The target was a STAS/SEC14 domain-containing protein from Sandaracinus amylolyticus. Its site comprised a helical face, neighbouring loops and the edge of a strand, and the binder was an 88-residue miniprotein. All structures and binding effects were computed, not measured.

Target sequence: MKLPRRISRYDAENDLLFVDATGIKASTIEMVDAIFDELDALAEKYPGRYAMICWKDVEIGSPAVAAHYGARAAKWNARLAGAVRYAANDPVLRSYIRTEALKHQKSGMRSNLFETYEEALQAVREMRDARKRA

Starting binder sequence: QVELVVEVVLVPKDDGDYELVNADAQVVEDADGNVVEVVAELVNDDGNQVIRVFVRREGDENFIEVDVTLLPGPDPGTFLLKIRYPRR

Predicted complex (target, then binder):
């Protein structure tokens, strides 16, 4: 199974893995494998980077596919220094994103979910700066 | 129609099926400010598990079954249910 398009690239300017999953309907196990085979290959070529993911309009077809997605995502995340996500101002997700940001602010934990590309990129820069000082 | 999002977790069971966590009776506000009770369940339908979602709007006696789309969550193993139902 091949994806209808390449969804990821190494962003040399920002030294991160950029994933544009916009509009992907992960309806089958094979589609999930195709997604993560690409992401894993890129993370192997550029190990230890942050990833930045756009998941505007992404859907999962069933609970069984979702469970497989979660397992593959956990393995992929383990190859990274960290990951952040943004919804590109998706209005359906806006309220959820803002609520999650408040929970993280109150807990002192860093949020990994943002409304915009610019917010997500700034978060990566801050994570890098904090890591350098640690 | 009215849309809202709730978070759930899929946990594997020993028999190869899954269970939803955080799917029992959540009380949330919809985009119009109405209080709704949301219940989700996993059911087997001809050997495949599907998610069914029911809402009861404040003041209603009965739950109604609503449209649901499954989305990835922000962390591995977490998922979002995008729920749509008619405005009163």
């Amino acid at each position: 199974m091949k994806l209808p398009r390449r969804i990821s690239r190494y962003d040399a300017e920002n030294d991160l893995l950029f994933v544009d999953a916009t509009g992907i309907k992960a309806s089958t196990i094979e589609m999930v494998d195709a997604i993560f085979d690409e992401l894993d290959a890129l993370a192997e070529k550029y190990p230890g980077r942050y990833a930045m993911i756009c998941w505007k309009d992404v859907e999962i077809g069933s609970p069984a596919v979702a469970a497989h997605y979660g397992a593959r995502a956990a393995k992929w995340n383990a190859r990274l220094a960290g990951a952040v996500r943004y919804a590109a101002n998706d209005p359906v997700l806006r309220s959820y994103i803002r609520t999650e940001a408040l929970k993280h602010q109150k807990s002192g934990m860093r949020s990994n979910l943002f409304e915009t590309y610019e917010e997500a990129l700034q978060a990566v820069r801050e994570m890098r700066d904090a890591r350098k000082r640690a | 129609q009215v849309e809202l999002v709730v978070e759930v977790v899929l946990v594997p069971k020993d028999d190869g099926d899954y269970e939803l966590v955080n799917a029992d009776a959540q009380v949330v506000e919809d985009a119009d400010g109405n209080v709704v009770e949301v219940v989700a369940e996993l059911v087997n339908d001809d050997g495949n598990q599907v998610i069914r979602v029911f809402v009861r709007r404040e003041g209603d006696e009965n739950f109604i079954e609503v449209d649901v789309t499954l989305l990835p969550g922000p962390d591995p193993g977490t998922f979002l249910l995008k729920i749509r139902y008619p405005r009163r």

The first candidate, Pro74Phe, was predicted to show weaker binding than the starting design. This binder loop position kept its backbone hydrogen bond to target Arg85, and the new ring packed against target Trp55, Arg85, Tyr96 and Leu113. However, binder Pro76 lost target Ala73, suggesting that added bulk or the loss of proline's rigidity disturbed the loop.

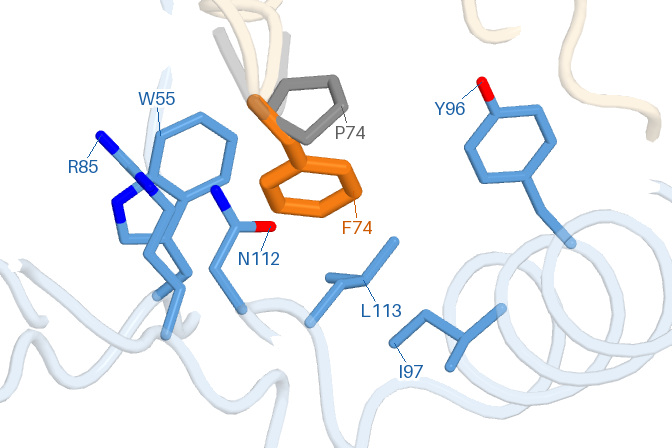
Pro74Phe near target Trp55, Arg85, Tyr96 and Leu113, with the old side chain gray, the new one orange and target residues blue. Here and below, any dashes link polar atoms that lie close in one sampled model; a bond that most other predictions lack is treated as absent in the text.

The Ile51Leu variant probably bound as strongly as the starting design, by prediction. Isoleucine on the fifth strand had rested against target Pro63, which leucine only grazed, while binder Pro76 gained target Asn77. Either hydrophobic isomer seemed acceptable, and isoleucine stayed.

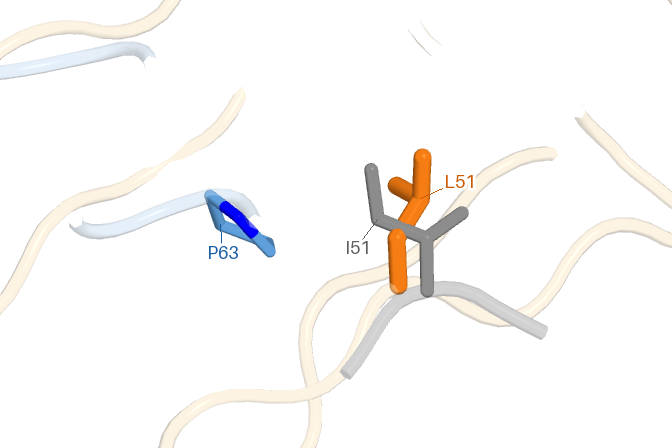
Ile51Leu beside target Pro63.

In the Leu70His variant, predicted recognition of the target was poorer. On the sixth strand, leucine had made a backbone-to-backbone hydrogen bond with target Ile60 and packed against Ile60 and Ser62. Histidine kept the Ile60 contacts but traded Ser62 for packing and a hydrogen bond at target Gly61. Binder Phe79 lost target Ile60 and binder Pro76 lost target Ala73, so the rigid ring may have unsettled nearby packing.

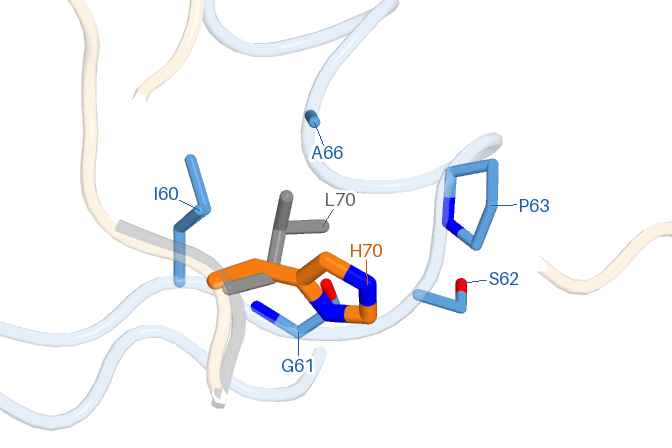
Leu70His with target Ile60, Gly61 and Ser62.

With Leu70Ala, the binder was predicted to grip the target far worse. The backbone bond survived, but a methyl group could not replace leucine's packing on target Ile60 and Ser62. Binder Leu71 shifted from target Glu59 to Val58, which binder Pro72 lost. A new salt bridge from binder Lys82 to target Asp90 apparently could not compensate.

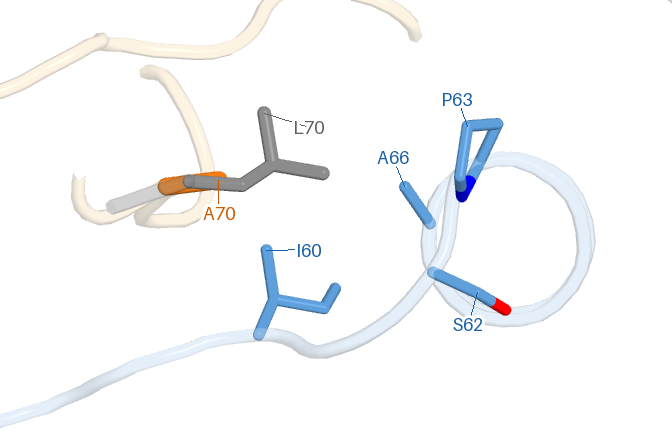
Leu70Ala with target Ile60 and Ser62.

Lys82Ile was modelled as a probably neutral swap and was not kept. Both side chains on the seventh strand packed against target Val92, while binder Leu71 again moved from target Glu59 to Val58. Lysine's hydrocarbon stem seemed to matter more here than its charge.

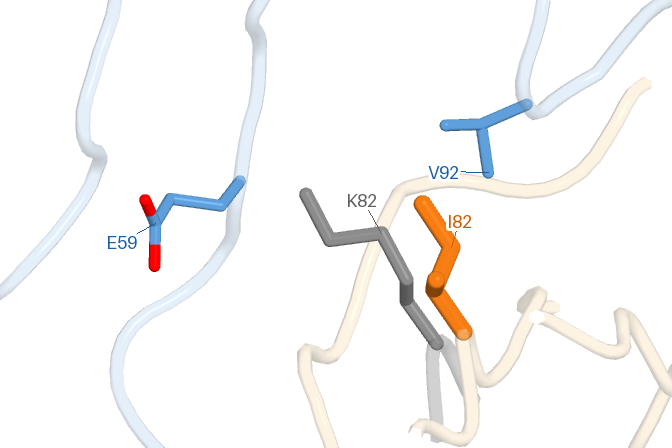
Lys82Ile near target Val92 and Glu59.

The Glu7Gln variant was expected to show binding on par with the starting design. Glutamine preserved the first strand's hydrogen bond to target Tyr96 and removed a negative charge close to target Glu100. That repulsion was presumably mild, and glutamate stayed.

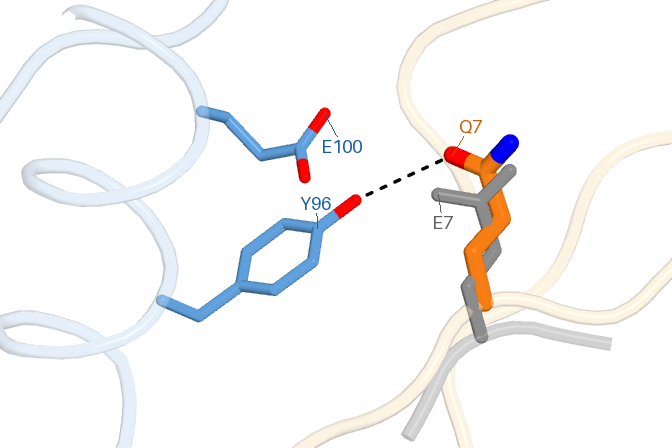
Glu7Gln with target Tyr96 and Glu100.

The Leu70Gln variant probably bound about as strongly in the model and was set aside. Glutamine retained both the backbone bond and the packing at target Ile60, lost Ser62, and hydrogen-bonded to the Gly61 backbone. Binder Pro72 gained target Glu59, while binder Phe79 lost target Ile60. Histidine had also bonded to Gly61, so glutamine's flexibility and roughly leucine-like size were the likelier reasons it was tolerated.

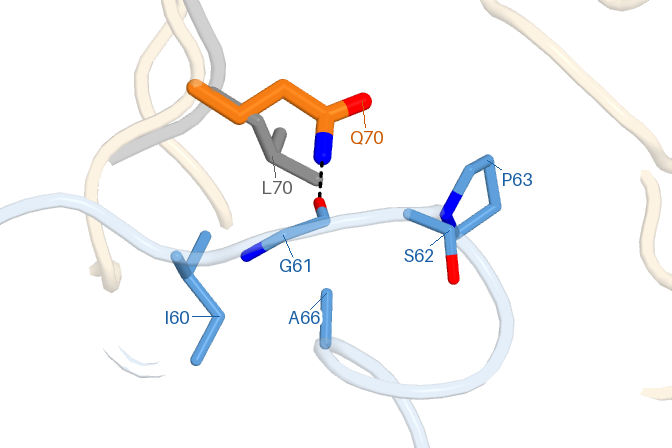
Leu70Gln with target Ile60, Gly61 and Ser62.

In the Phe79Trp variant, computed recognition was poorer. Phenylalanine on the seventh strand had lain against target Ile60 and Ala66, and tryptophan reached Tyr69 and Gly70 as well. Binder Pro76, however, lost target Ala73 and Ala74, as though the larger ring propped the loop away from the helix.

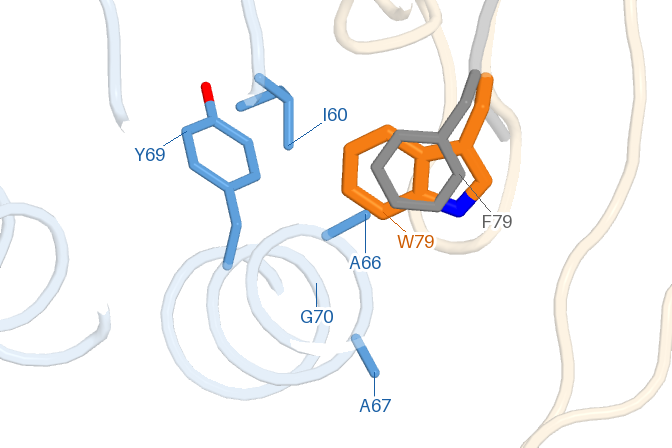
Phe79Trp among target Ile60, Ala66, Tyr69 and Gly70.

With Val50Trp, the binder was predicted to grip the target better, and this became the best design so far. Both side chains on the fifth strand only brushed target Pro63, although binder Phe79 gained target Tyr69. The contacts explained little, and the effect may have been indirect.

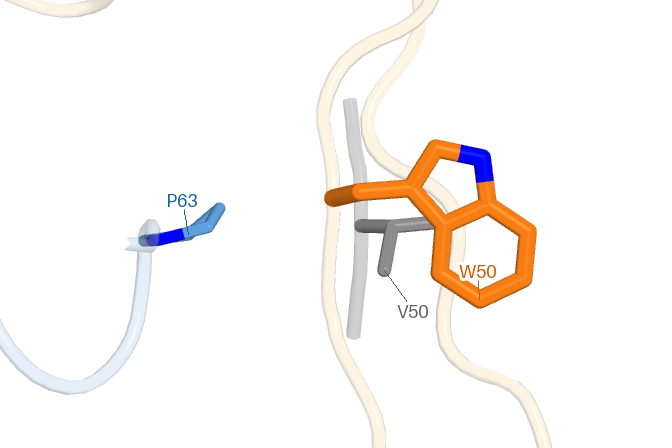
Val50Trp near target Pro63.

Gln49His, added next, probably made a better binder by prediction and was carried forward. Histidine packed on target Pro63 as glutamine had, while binder Leu10 gained target Ala67 and binder Tyr18 gained target Ala64. A flat ring against the proline may have seated this part of the binder more snugly on the helix.

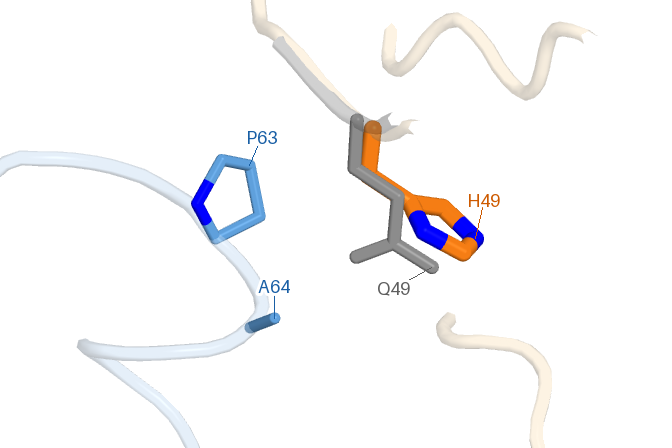
Gln49His beside target Pro63 and Ala64.

The Gly77Asp variant was expected to show binding on par with the best design so far and was not adopted. The loop glycine had skimmed target Gly70, whereas aspartate made no lasting contact. Binder Pro76 picked up target Gly70 and binder Asp75 lost its hydrogen bond to target Asn112, changes that perhaps cancelled.

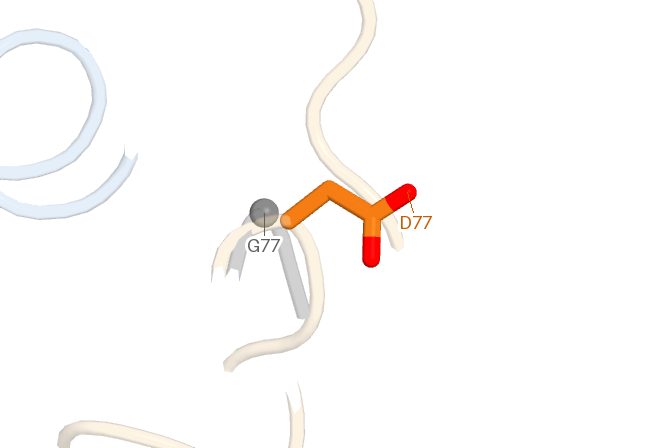
Gly77Asp, with no target residue close enough to be drawn.

The Phe79Val variant probably bound more strongly in the model, becoming the best design so far. Phenylalanine had packed against target Ile60, Ala66 and Tyr69, while valine scarcely reached Ala66. Elsewhere, binder Glu7 gained packing on target Tyr96, binder Leu70 gained target Pro63, and binder Pro72 took over target Glu59 from binder Leu71. Binder Pro74 lost a backbone bond to target Asn112. Together with the tryptophan result, this suggested that less bulk at position 79 let the surrounding surfaces settle together.

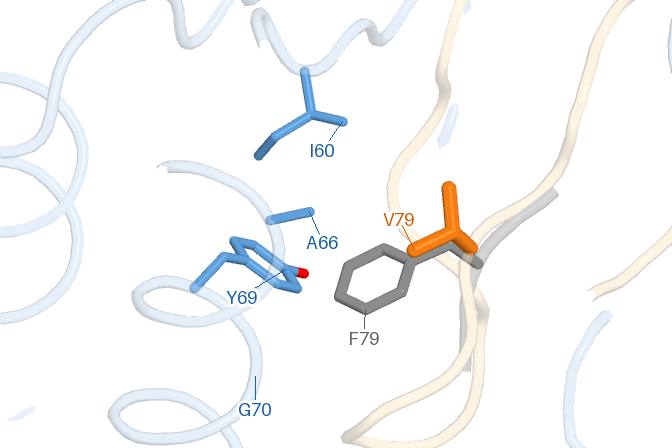
Phe79Val near target Ile60, Ala66 and Tyr69.

In the Leu70Phe variant, predicted recognition was poorer than in the best design so far. Phenylalanine kept leucine's backbone bond and its packing on target Ile60, Ser62 and Pro63, so the contacts gave no explanation. As with histidine, a rigid ring may have fitted this loop less comfortably.

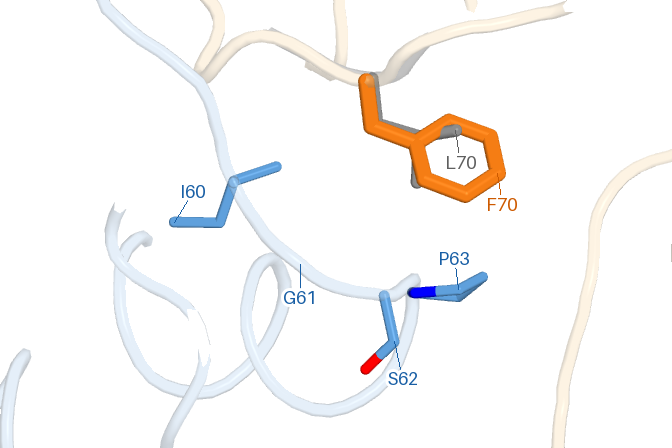
Leu70Phe with target Ile60, Ser62 and Pro63.

With Pro72Tyr, the binder was expected to grip the target worse. Proline on the sixth strand had nestled among target Trp55, Val58, Glu59, Ile60 and Tyr69, with a backbone hydrogen bond to Trp55. Tyrosine touched the same residues but lost that bond, suggesting that compact, constrained proline positioned the backbone better.

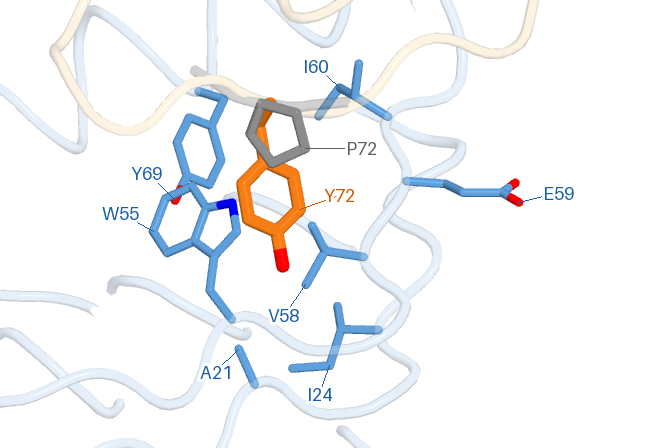
Pro72Tyr among target Trp55, Val58, Glu59, Ile60 and Tyr69.

Leu71Phe was modelled as probably a worse binder. Leucine, also on the sixth strand, had lightly touched target Val58, Glu59, Ile60 and Leu93. Phenylalanine packed on Val58, but binder Pro72, Pro74 and Pro76 lost target Glu59, Leu113 and Ala73, respectively. A firmer local contact seemed to displace the proline-rich stretch that followed.

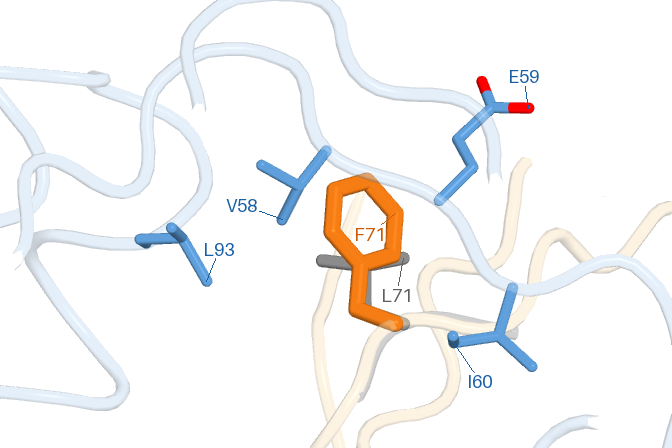
Leu71Phe near target Val58, Glu59, Ile60 and Leu93.

The Leu10Lys variant was predicted to show much weaker binding than the best design so far. Leucine on the first strand had covered target Pro63 and Ala67, whereas lysine found no stable contact, and binder Pro76 gaining target Gly70 did not offset this. The nonpolar patch presumably offered nothing to a charged amine.

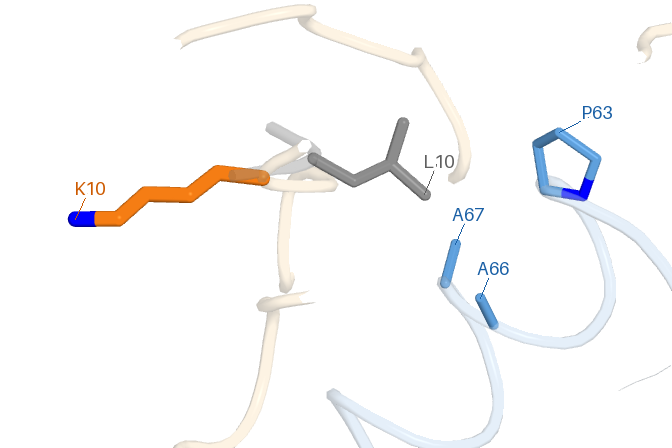
Leu10Lys near target Pro63 and Ala67.

The His49Thr variant probably bound less strongly, by prediction. Both residues packed on target Pro63, leaving the difference unexplained by contacts alone. Histidine had now outperformed both glutamine and threonine, consistent with its ring offering the proline a better surface.

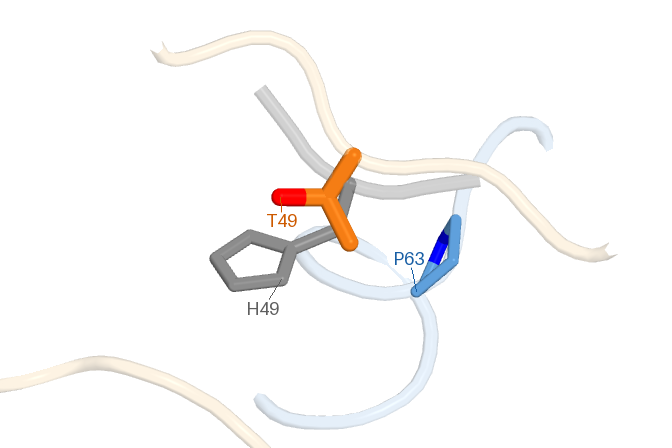
His49Thr beside target Pro63.

In the Tyr18Phe variant, computed recognition was intact. Either ring on the second strand lay against target Ala64 and Ala67, so the hydroxyl appeared dispensable. Tyrosine was retained.

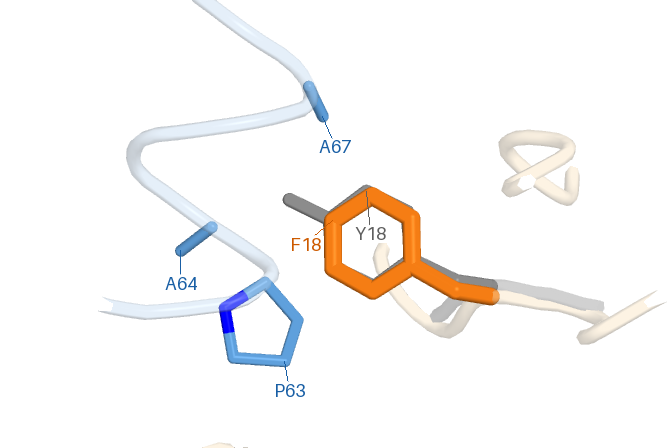
Tyr18Phe with target Ala64 and Ala67.

The best design overall carried Gln49His, Val50Trp and Phe79Val. It was predicted to bind far better than the starting design, with a confidently modelled interface.

Final binder sequence: QVELVVEVVLVPKDDGDYELVNADAQVVEDADGNVVEVVAELVNDDGNHWIRVFVRREGDENFIEVDVTLLPGPDPGTVLLKIRYPRR

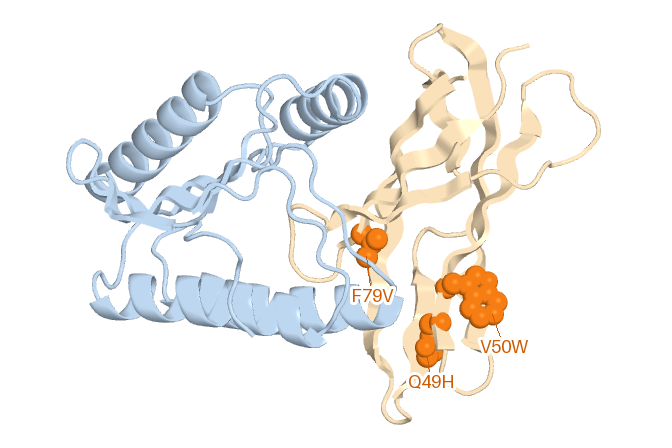
The final complex, with the target pale blue, the binder pale orange and side chains that differ from the start as orange spheres.

The predictions favored nonpolar cover for target Pro63, Ala64 and Ala67, supplied by binder Leu10, Tyr18, Leu42 and Ile51, with histidine at 49. Along the target's Trp55 to Ser62 loop, they favored backbone hydrogen bonds from binder positions 70 and 72, with a medium-sized, flexible leucine or glutamine at 70 and proline at 72. Binder Pro74, Asp75 and Pro76 met target Arg85, Asn112 and the Ala73–Ala74 patch, respectively. Binder Glu3, Val5, Leu80 and Lys82 covered the target's Val92, Leu93 and Tyr96 patch, with glutamate or glutamine at binder position 7 hydrogen-bonding to target Tyr96.

The predictions also favored a small valine at binder position 79 and, for less clear reasons, tryptophan at 50. They disfavored lysine at 10, threonine at 49, trimming 70 to alanine, and aromatic rings at 70, 71, 72, 74 or 79, even where a ring touched more of the target.